# A nanobody against the helical face of the toxin RelE

The surface covered by this nanobody was one face of a helix, together with the loop that follows it and a patch near the target's amino terminus. The target was the addiction module toxin RelE from the Bacteroidota/Chlorobiota group. All structures and binding effects described here were computed, and none was measured.

Target sequence: MAKRVIWSHQAHINRKEILQYWNERNKSNQYSRKLNELIKNAVIQISIFPKIGIPTDFEDVRCKTLKDYRIFYKEESDTISILSIWDCRKNPDEIKKIL

Starting nanobody: QVQLQESGGGLVQPGGSLRLSCAASGDIDKKLAIGWYRQAPGHQRELVAVKFKKMGIQYTESVKGRFTISRDNARKMVYLQMNSLKPEDTAVYYCNALIDDPGGGQFKIADYWGQGTQVTVSS

The predicted pose of the binder on its target:
């Protein structure tokens, strides 16, 4: 079944910042609304198929790519924890600090 | 609130076909995924087919090529066309919707289920 989804504080902030970036860049919320729908759909897909993401170096943490972003999550017995949403264009060493 | 009601179940011989219907009512514009699950006696409820709003359709391996999920947005209906039915397809089939629930604040996803419809494939 679909596992219960828990958003970490960091992931919540990441999502808001990503959507705000596009609102400001485009002077419109049209793309950010589409992107938000894509993010939510990816999270639902993870909740149904927890093994869909690629394993990472962190124990029980997987990563699913969505456009220029990576969604990091952890599977537990009855929950999926969304840990962060990372912009793939940023320095990879920085992601270790938020995981 | 979302309400789901399945129909179209019944008794069919192996190799036969059935079309299940799921009527959705309520605030379904926030639907993120809709699909079909089934539960046979003594087994856990398992995914059959799911249609994501933005990510396409996924089927469990045992039904690929035989089952087809489809949607009629105007009538707020979701269908599962089941062809080449086998005894192992015998189960209660449930319609399921995952809805964005902004009332919960922090990205809550509400999980709605129908009451189920029995499909029996006689062997």
């Amino acid at each position: 079944m679909a596992k219960r989804v828990i958003w970490s504080h960091q992931a919540h902030i990441n999502r808001k910042e990503i959507l705000q970036y596009w609102n400001e860049r485009n002077k419109s919320n049209q793309y950010s609304r589409k992107l938000n729908e894509l993010i939510k759909n990816a999270v639902i897909q993870i909740s149904i198929f927890p093994k869909i993401g690629i394993p990472t170096d962190f124990e029980d943490v997987r990563c699913k790519t969505l456009k220029d972003y990576r969604i990091f999550y952890k599977e537990e017995s009855d929950t999926i924890s969304i840990l962060s949403i990372w912009d793939c264009r940023k320095n990879p060493d920085e992601i270790k600090k938020i995981l | 609130q979302v309400q789901l009601q399945e129909s179209g179940g019944g008794l069919v011989q192996p190799g036969g076909s059935l079309r299940l219907s799921c009527a959705a009512s309520g605030d379904i514009d926030k639907k993120l995924a809709i699909g079909w699950y089934r539960q046979a006696p003594g087994h856990q409820r398992e995914l059959v087919a799911v249609k994501f709003k933005k990510m396409g359709i996924q089927y469990t391996e045992s039904v690929k090529g035989r089952f087809t999920i489809s949607r009629d947005n105007a009538r707020k209906m979701v269908y599962l066309q089941m062809n080449s039915l086998k005894p192992e397809d015998t189960a209660v089939y449930y319609c399921n919707a995952l809805i964005d629930d902004p009332g919960g604040g922090q990205f809550k996803i509400a999980d709605y289920w129908g009451q189920g419809t029995q499909v029996t494939v006689s062997s």

Residues are numbered sequentially along each chain, without an antibody numbering scheme. Along the target's helix, charged E37 and K40 gave way to polar N41 and Q45 and nonpolar I44 and I48, with F49 just beyond. Each candidate made two replacements in the running best, initially the starting nanobody.

## The binder's loops over the helix and W7

The variant with L32Y and F107K was predicted to bind worse than the starting design. Binder L32 in CDR1 had rested on target K40 and I44, and F107 in CDR3 on W7 and K40. The variant could not be placed reliably, but trading an aromatic ring for a positive charge beside K40 was a plausible liability.

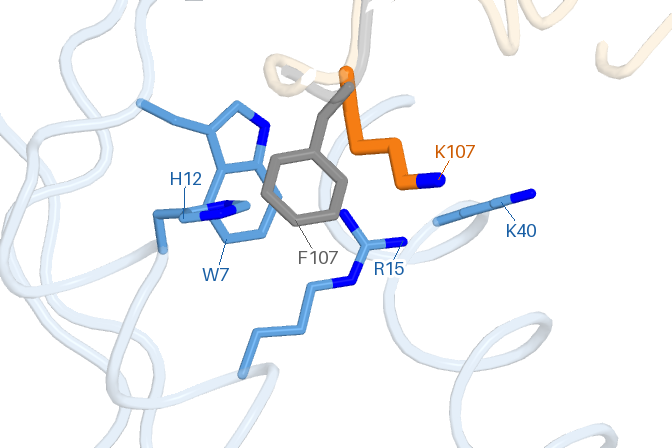
F107K is shown near target W7 and K40, with the old side chain gray, the new one orange and the target's residues blue. These views use one predicted model apiece and draw its polar contacts as dashes; the discussion ignores those that don't recur across predictions.

Predicted affinity after F52E and F107D stood below that of the running best, and no dependable pose emerged. Binder F52 in CDR2 had spanned target I44, Q45, I48 and F49. A carboxylate is costly to bury on so nonpolar a patch, although the second lost ring may have mattered too.

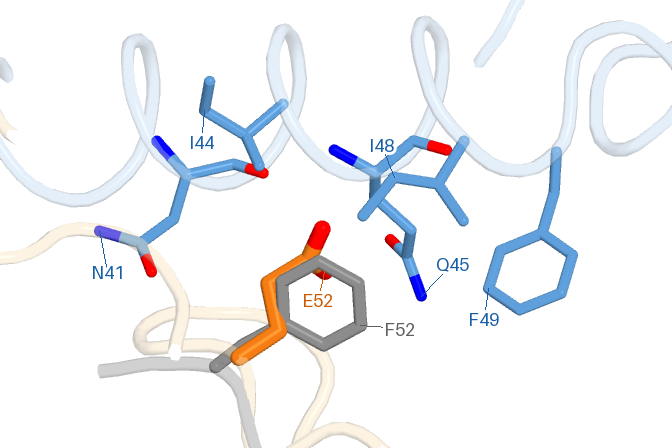
F52E is laid onto the earlier design's pose, beside target I44, Q45, I48 and F49.

Together, K53H and Q58L seemed to hurt predicted binding. In CDR2, K53 had formed a salt bridge with target E37 and a backbone hydrogen bond to N41, while Q58 lay against F49. The new arrangement was uncertain, but a shorter, largely neutral histidine would be unlikely to keep the salt bridge.

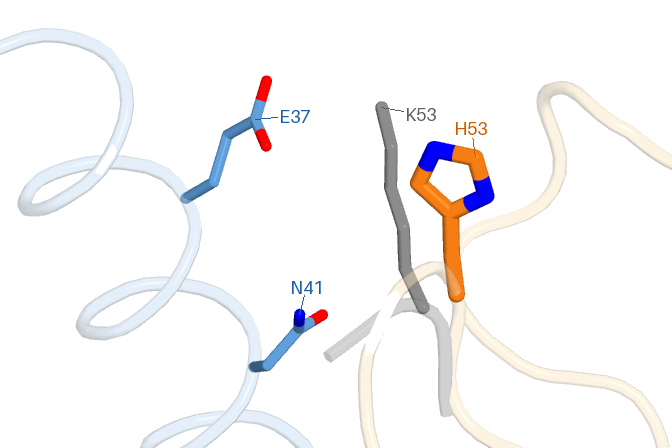
K53H is shown with target E37 and N41.

The form combining L32Y with Q106L performed worse than the running best in the model, again without a settled pose. Q106 in CDR3 had only grazed target W7 and H12. Tyrosine at binder position 32 had now featured in two setbacks, suggesting that its ring fitted poorly against K40 and I44.

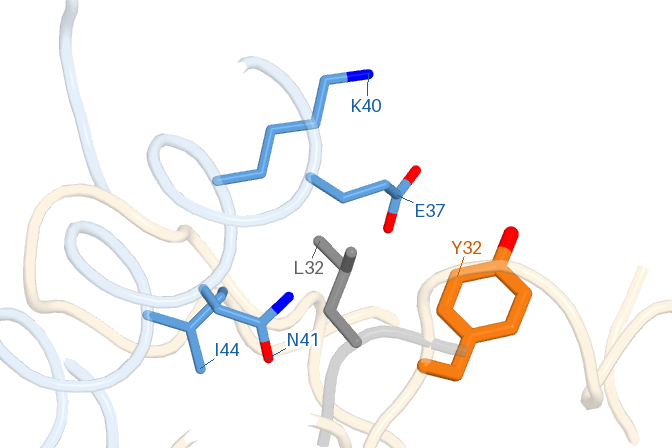
L32Y is laid onto the earlier design's pose, near target K40, N41 and I44.

The mutant carrying F52L and F107Y looked like a step backward in predicted binding, and its position was unresolved. Leucine offered less surface to the target's I44 to F49 patch, and tyrosine added a hydroxyl near W7 and K40. Either change may have been responsible, and the starting design remained the running best.

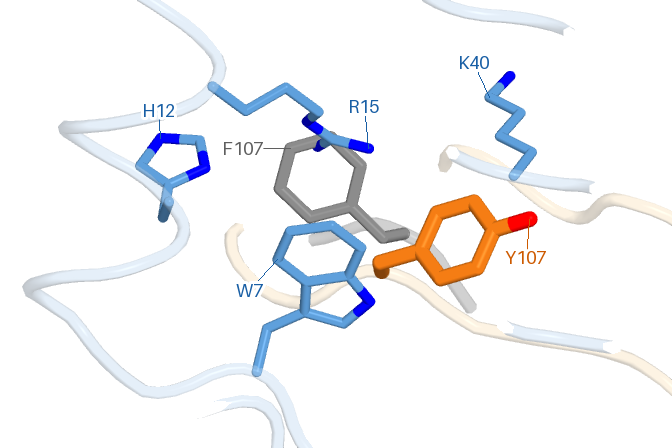
F107Y is shown among target W7, H12, R15 and K40.

## The amino-terminal patch and the helix flanks

With P102D and D111Q in CDR3, the nanobody was predicted to be a tighter partner, and both were carried forward. Neither original residue had touched the target steadily, nor did D102, but Q111 formed a hydrogen bond to the backbone of target A2. That bond may have helped, though binder K53 lost its backbone bond to N41, and K54 its packing on E37 and L38.

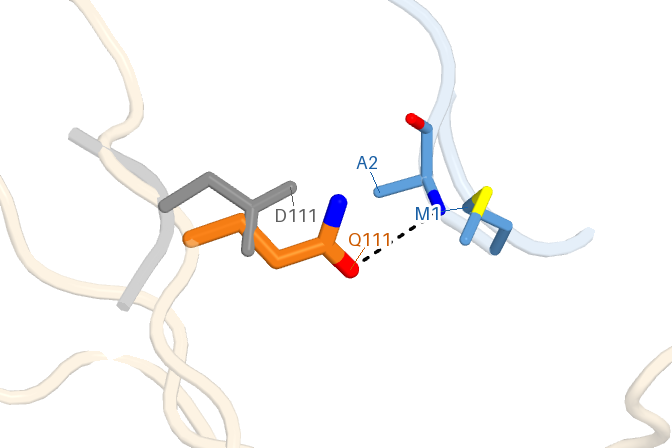
D111Q is shown beside target M1 and A2.

The variant with M55L and D100I was expected to bind more weakly than the new running best. M55 in CDR2 had lain on target N41 and Q45, and D100 in CDR3 had packed against K40 and formed a salt bridge with it. No trustworthy pose was obtained, but isoleucine could not have supplied that charge pairing.

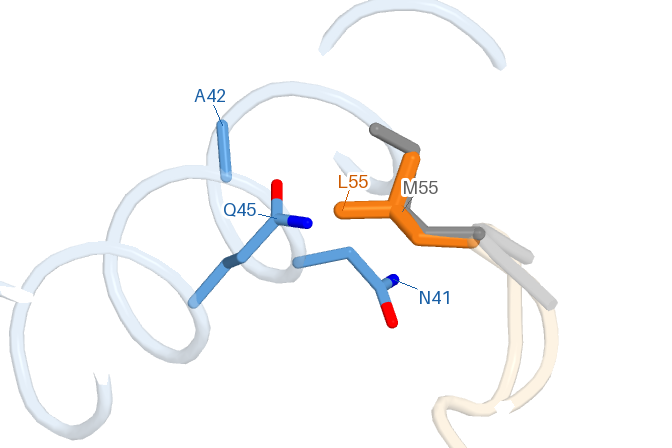
M55L is shown with target N41, A42 and Q45.

Computed affinity after K53N and I109R fell far below that of the running best, with no convincing placement. Binder K53 had no steady contact at this stage, whereas I109 in CDR3 packed on target I44. A long, charged arginine probably suited that nonpolar contact badly, and asparagine removed a charge that could pair with E37.

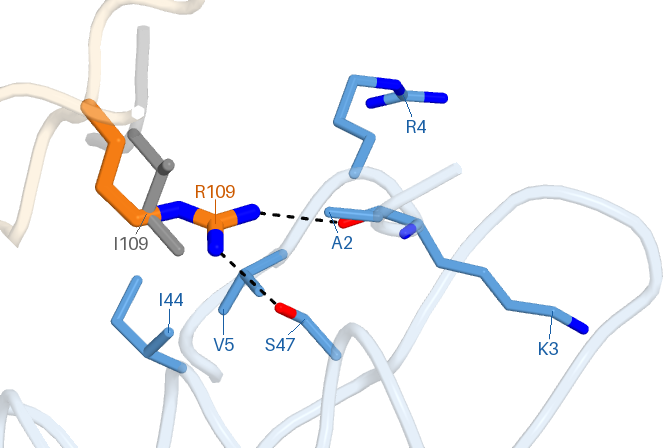
I109R is shown near target V5, I44 and S47.

The pairing of V50W with Q111R seemed to hurt predicted binding severely and left the pose in doubt. The small V50 in CDR2 had sat against target F49, where tryptophan may have been too bulky. Arginine also displaced the glutamine that had bonded to the backbone of target A2.

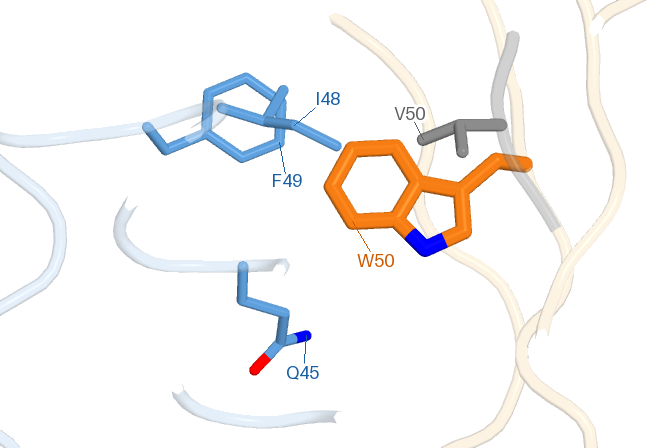
V50W is shown facing target Q45, I48 and F49.

## Around E37 and K40

The form bearing L32E and G104D performed better than the running best in the prediction and replaced it. Binder E32 kept leucine's contact with target I44 but brought a like charge close to E37, while position 104 in CDR3 made no steady contact before or after. Binder L98 and F107 gained packing on I44, as M55 lost packing on Q45 and D100 on K40. These mixed changes did not clearly explain the gain.

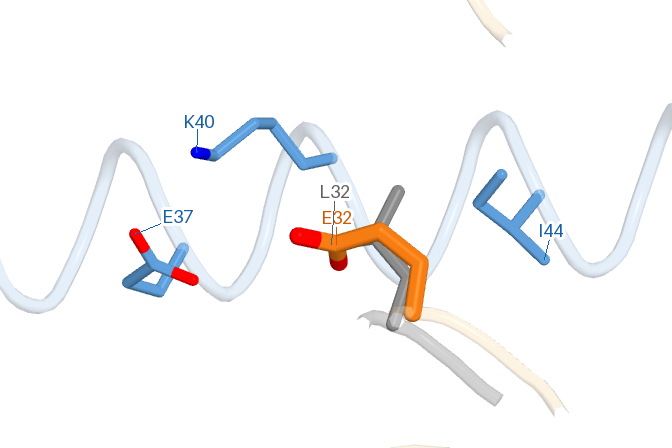
L32E is shown with target E37, K40 and I44.

The mutant with E32R and V50R looked like a large step backward in computed binding and had no reliable pose. Arginine at binder position 32 removed the repulsion with target E37 but would have been near the positive K40. At position 50, it put bulk and charge where valine had lightly brushed I48 and F49.

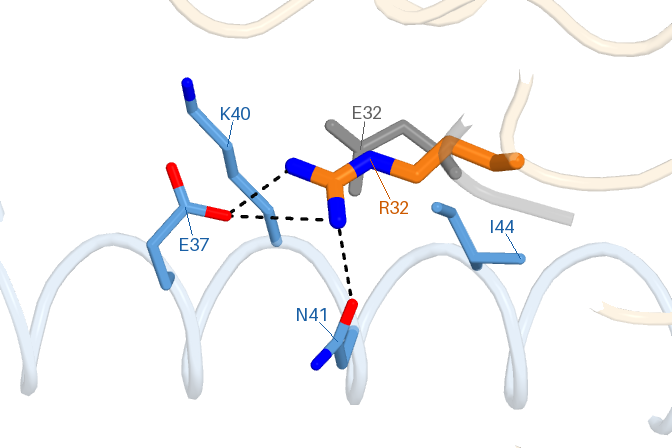
E32R is shown among target E37, K40, N41 and I44.

Introducing K53R and D101E made the nanobody a tighter partner in the model, and both were kept. R53 retained the salt bridge that lysine was again making with target E37, despite approaching the like charge of K40. Position 101 in CDR3 still had no steady contact. Binder E32 gained packing and a salt bridge with K40, and M55 regained Q45, which perhaps outweighed the contacts lost by L98, Q106 and F107.

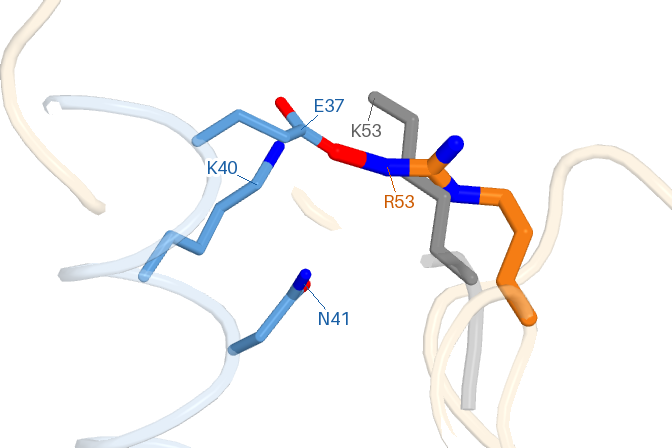
K53R is shown beside target E37, K40 and N41.

## Packing from N41 to F49

The variant with F52W and I109L was predicted to bind far worse, and could not be positioned with confidence. Both replacements were nonpolar, but they reshaped side chains that had met at target I44. With glutamate, leucine and tryptophan all appearing in weaker candidates, binder position 52 seemed to need phenylalanine's particular size and shape.

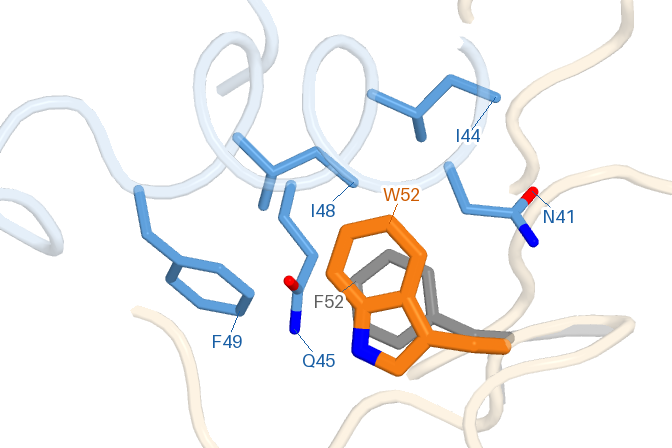
F52W is shown against target I44, Q45, I48 and F49.

Predicted affinity after K54L and M55L rose above that of the running best, and this candidate took its place. In CDR2, K54 had touched only target N41, whereas L54 also covered E37 and L38. L55 added A42 to methionine's contacts with N41 and Q45. Both leucines made backbone hydrogen bonds to N41, and binder E32 and R53 gained bonds to it too, suggesting a more closely seated loop. The earlier setback with M55L therefore more likely arose from D100I, although the background differed.

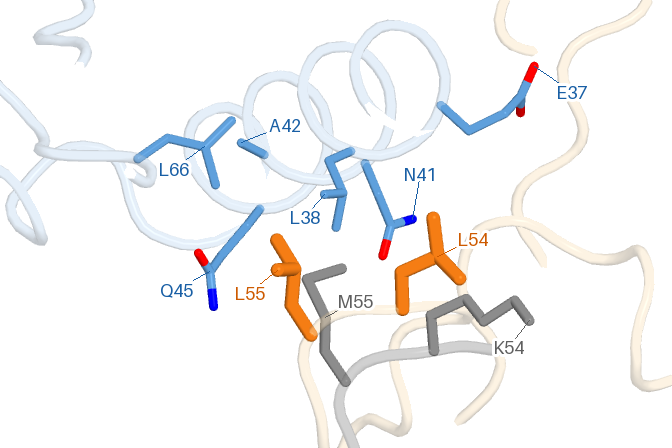
K54L and M55L are shown with target E37, L38, N41, A42 and Q45.

Combining D100V with I109L appeared to harm modelled binding greatly. Binder V100 still packed on target K40 but could not form the salt bridge, and L109 contacted V5 instead of I44. Binder E32 and R53 also lost their hydrogen bonds to N41, so the disturbance apparently spread beyond CDR3.

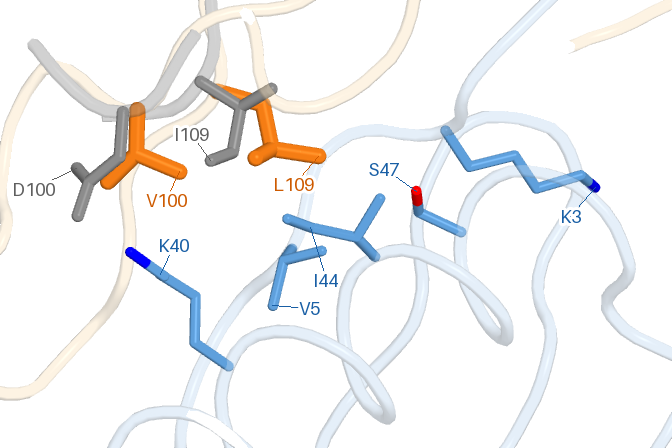
D100V and I109L are shown near target V5, K40 and I44.

The form with Q58R and D100V performed far worse than the running best in the calculation. Binder R58 lay on target F49 as glutamine had, and V100 packed on K40 and I44 without the salt bridge. E32 lost its packing on K40 and its bonds to N41, while G105 gained a backbone bond to H12 and I109 reached V5. The missing aspartate, common to three weaker candidates, was the likeliest cause, though it was never replaced alone.

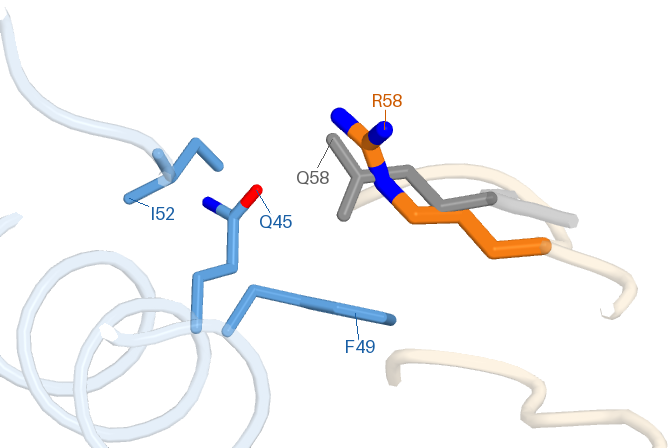
Q58R is shown near target Q45, F49 and I52.

## The interface as a whole

The best design overall carried L32E, K53R, K54L, M55L, D101E, P102D, G104D and D111Q. It was predicted to bind far better than the starting nanobody, with a confidently modelled interface.

Its sequence was: QVQLQESGGGLVQPGGSLRLSCAASGDIDKKEAIGWYRQAPGHQRELVAVKFRLLGIQYTESVKGRFTISRDNARKMVYLQMNSLKPEDTAVYYCNALIDEDGDGQFKIAQYWGQGTQVTVSS

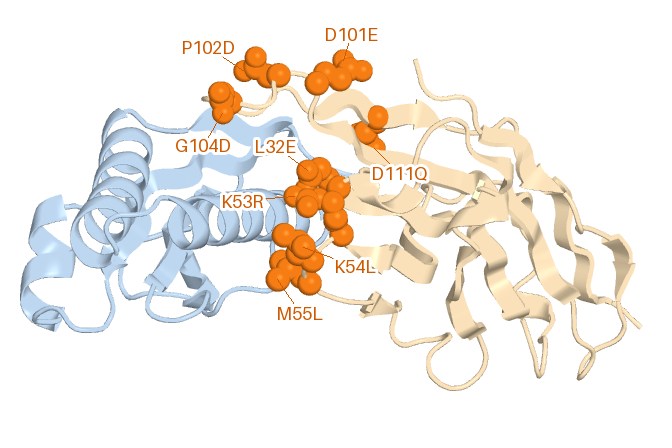
The final complex is shown with the target pale blue, the binder pale orange and the side chains that differ from the start as orange spheres.

Because replacements came in pairs, individual preferences remained inferences. On the target's nonpolar patch from I44 to F49, the predictions favored phenylalanine at binder position 52, a small valine at 50 and isoleucine at 109, with phenylalanine at 107 against W7 and K40. At the charged end of the helix, they favored aspartate at 100 for K40 and arginine at 53 for E37. Between these regions, target N41 served as a hydrogen-bonding hub for glutamate at 32 and the backbone of 53 to 55, where leucines at 54 and 55 supplied packing. Glutamine at 111 accompanied a gain, although its bond to A2 was absent from the final model.

The predictions disfavored charge or added bulk on the nonpolar patch, even conservative reshaping at binder positions 52 and 109, tyrosine or arginine at 32, and loss of the charges facing target E37 and K40.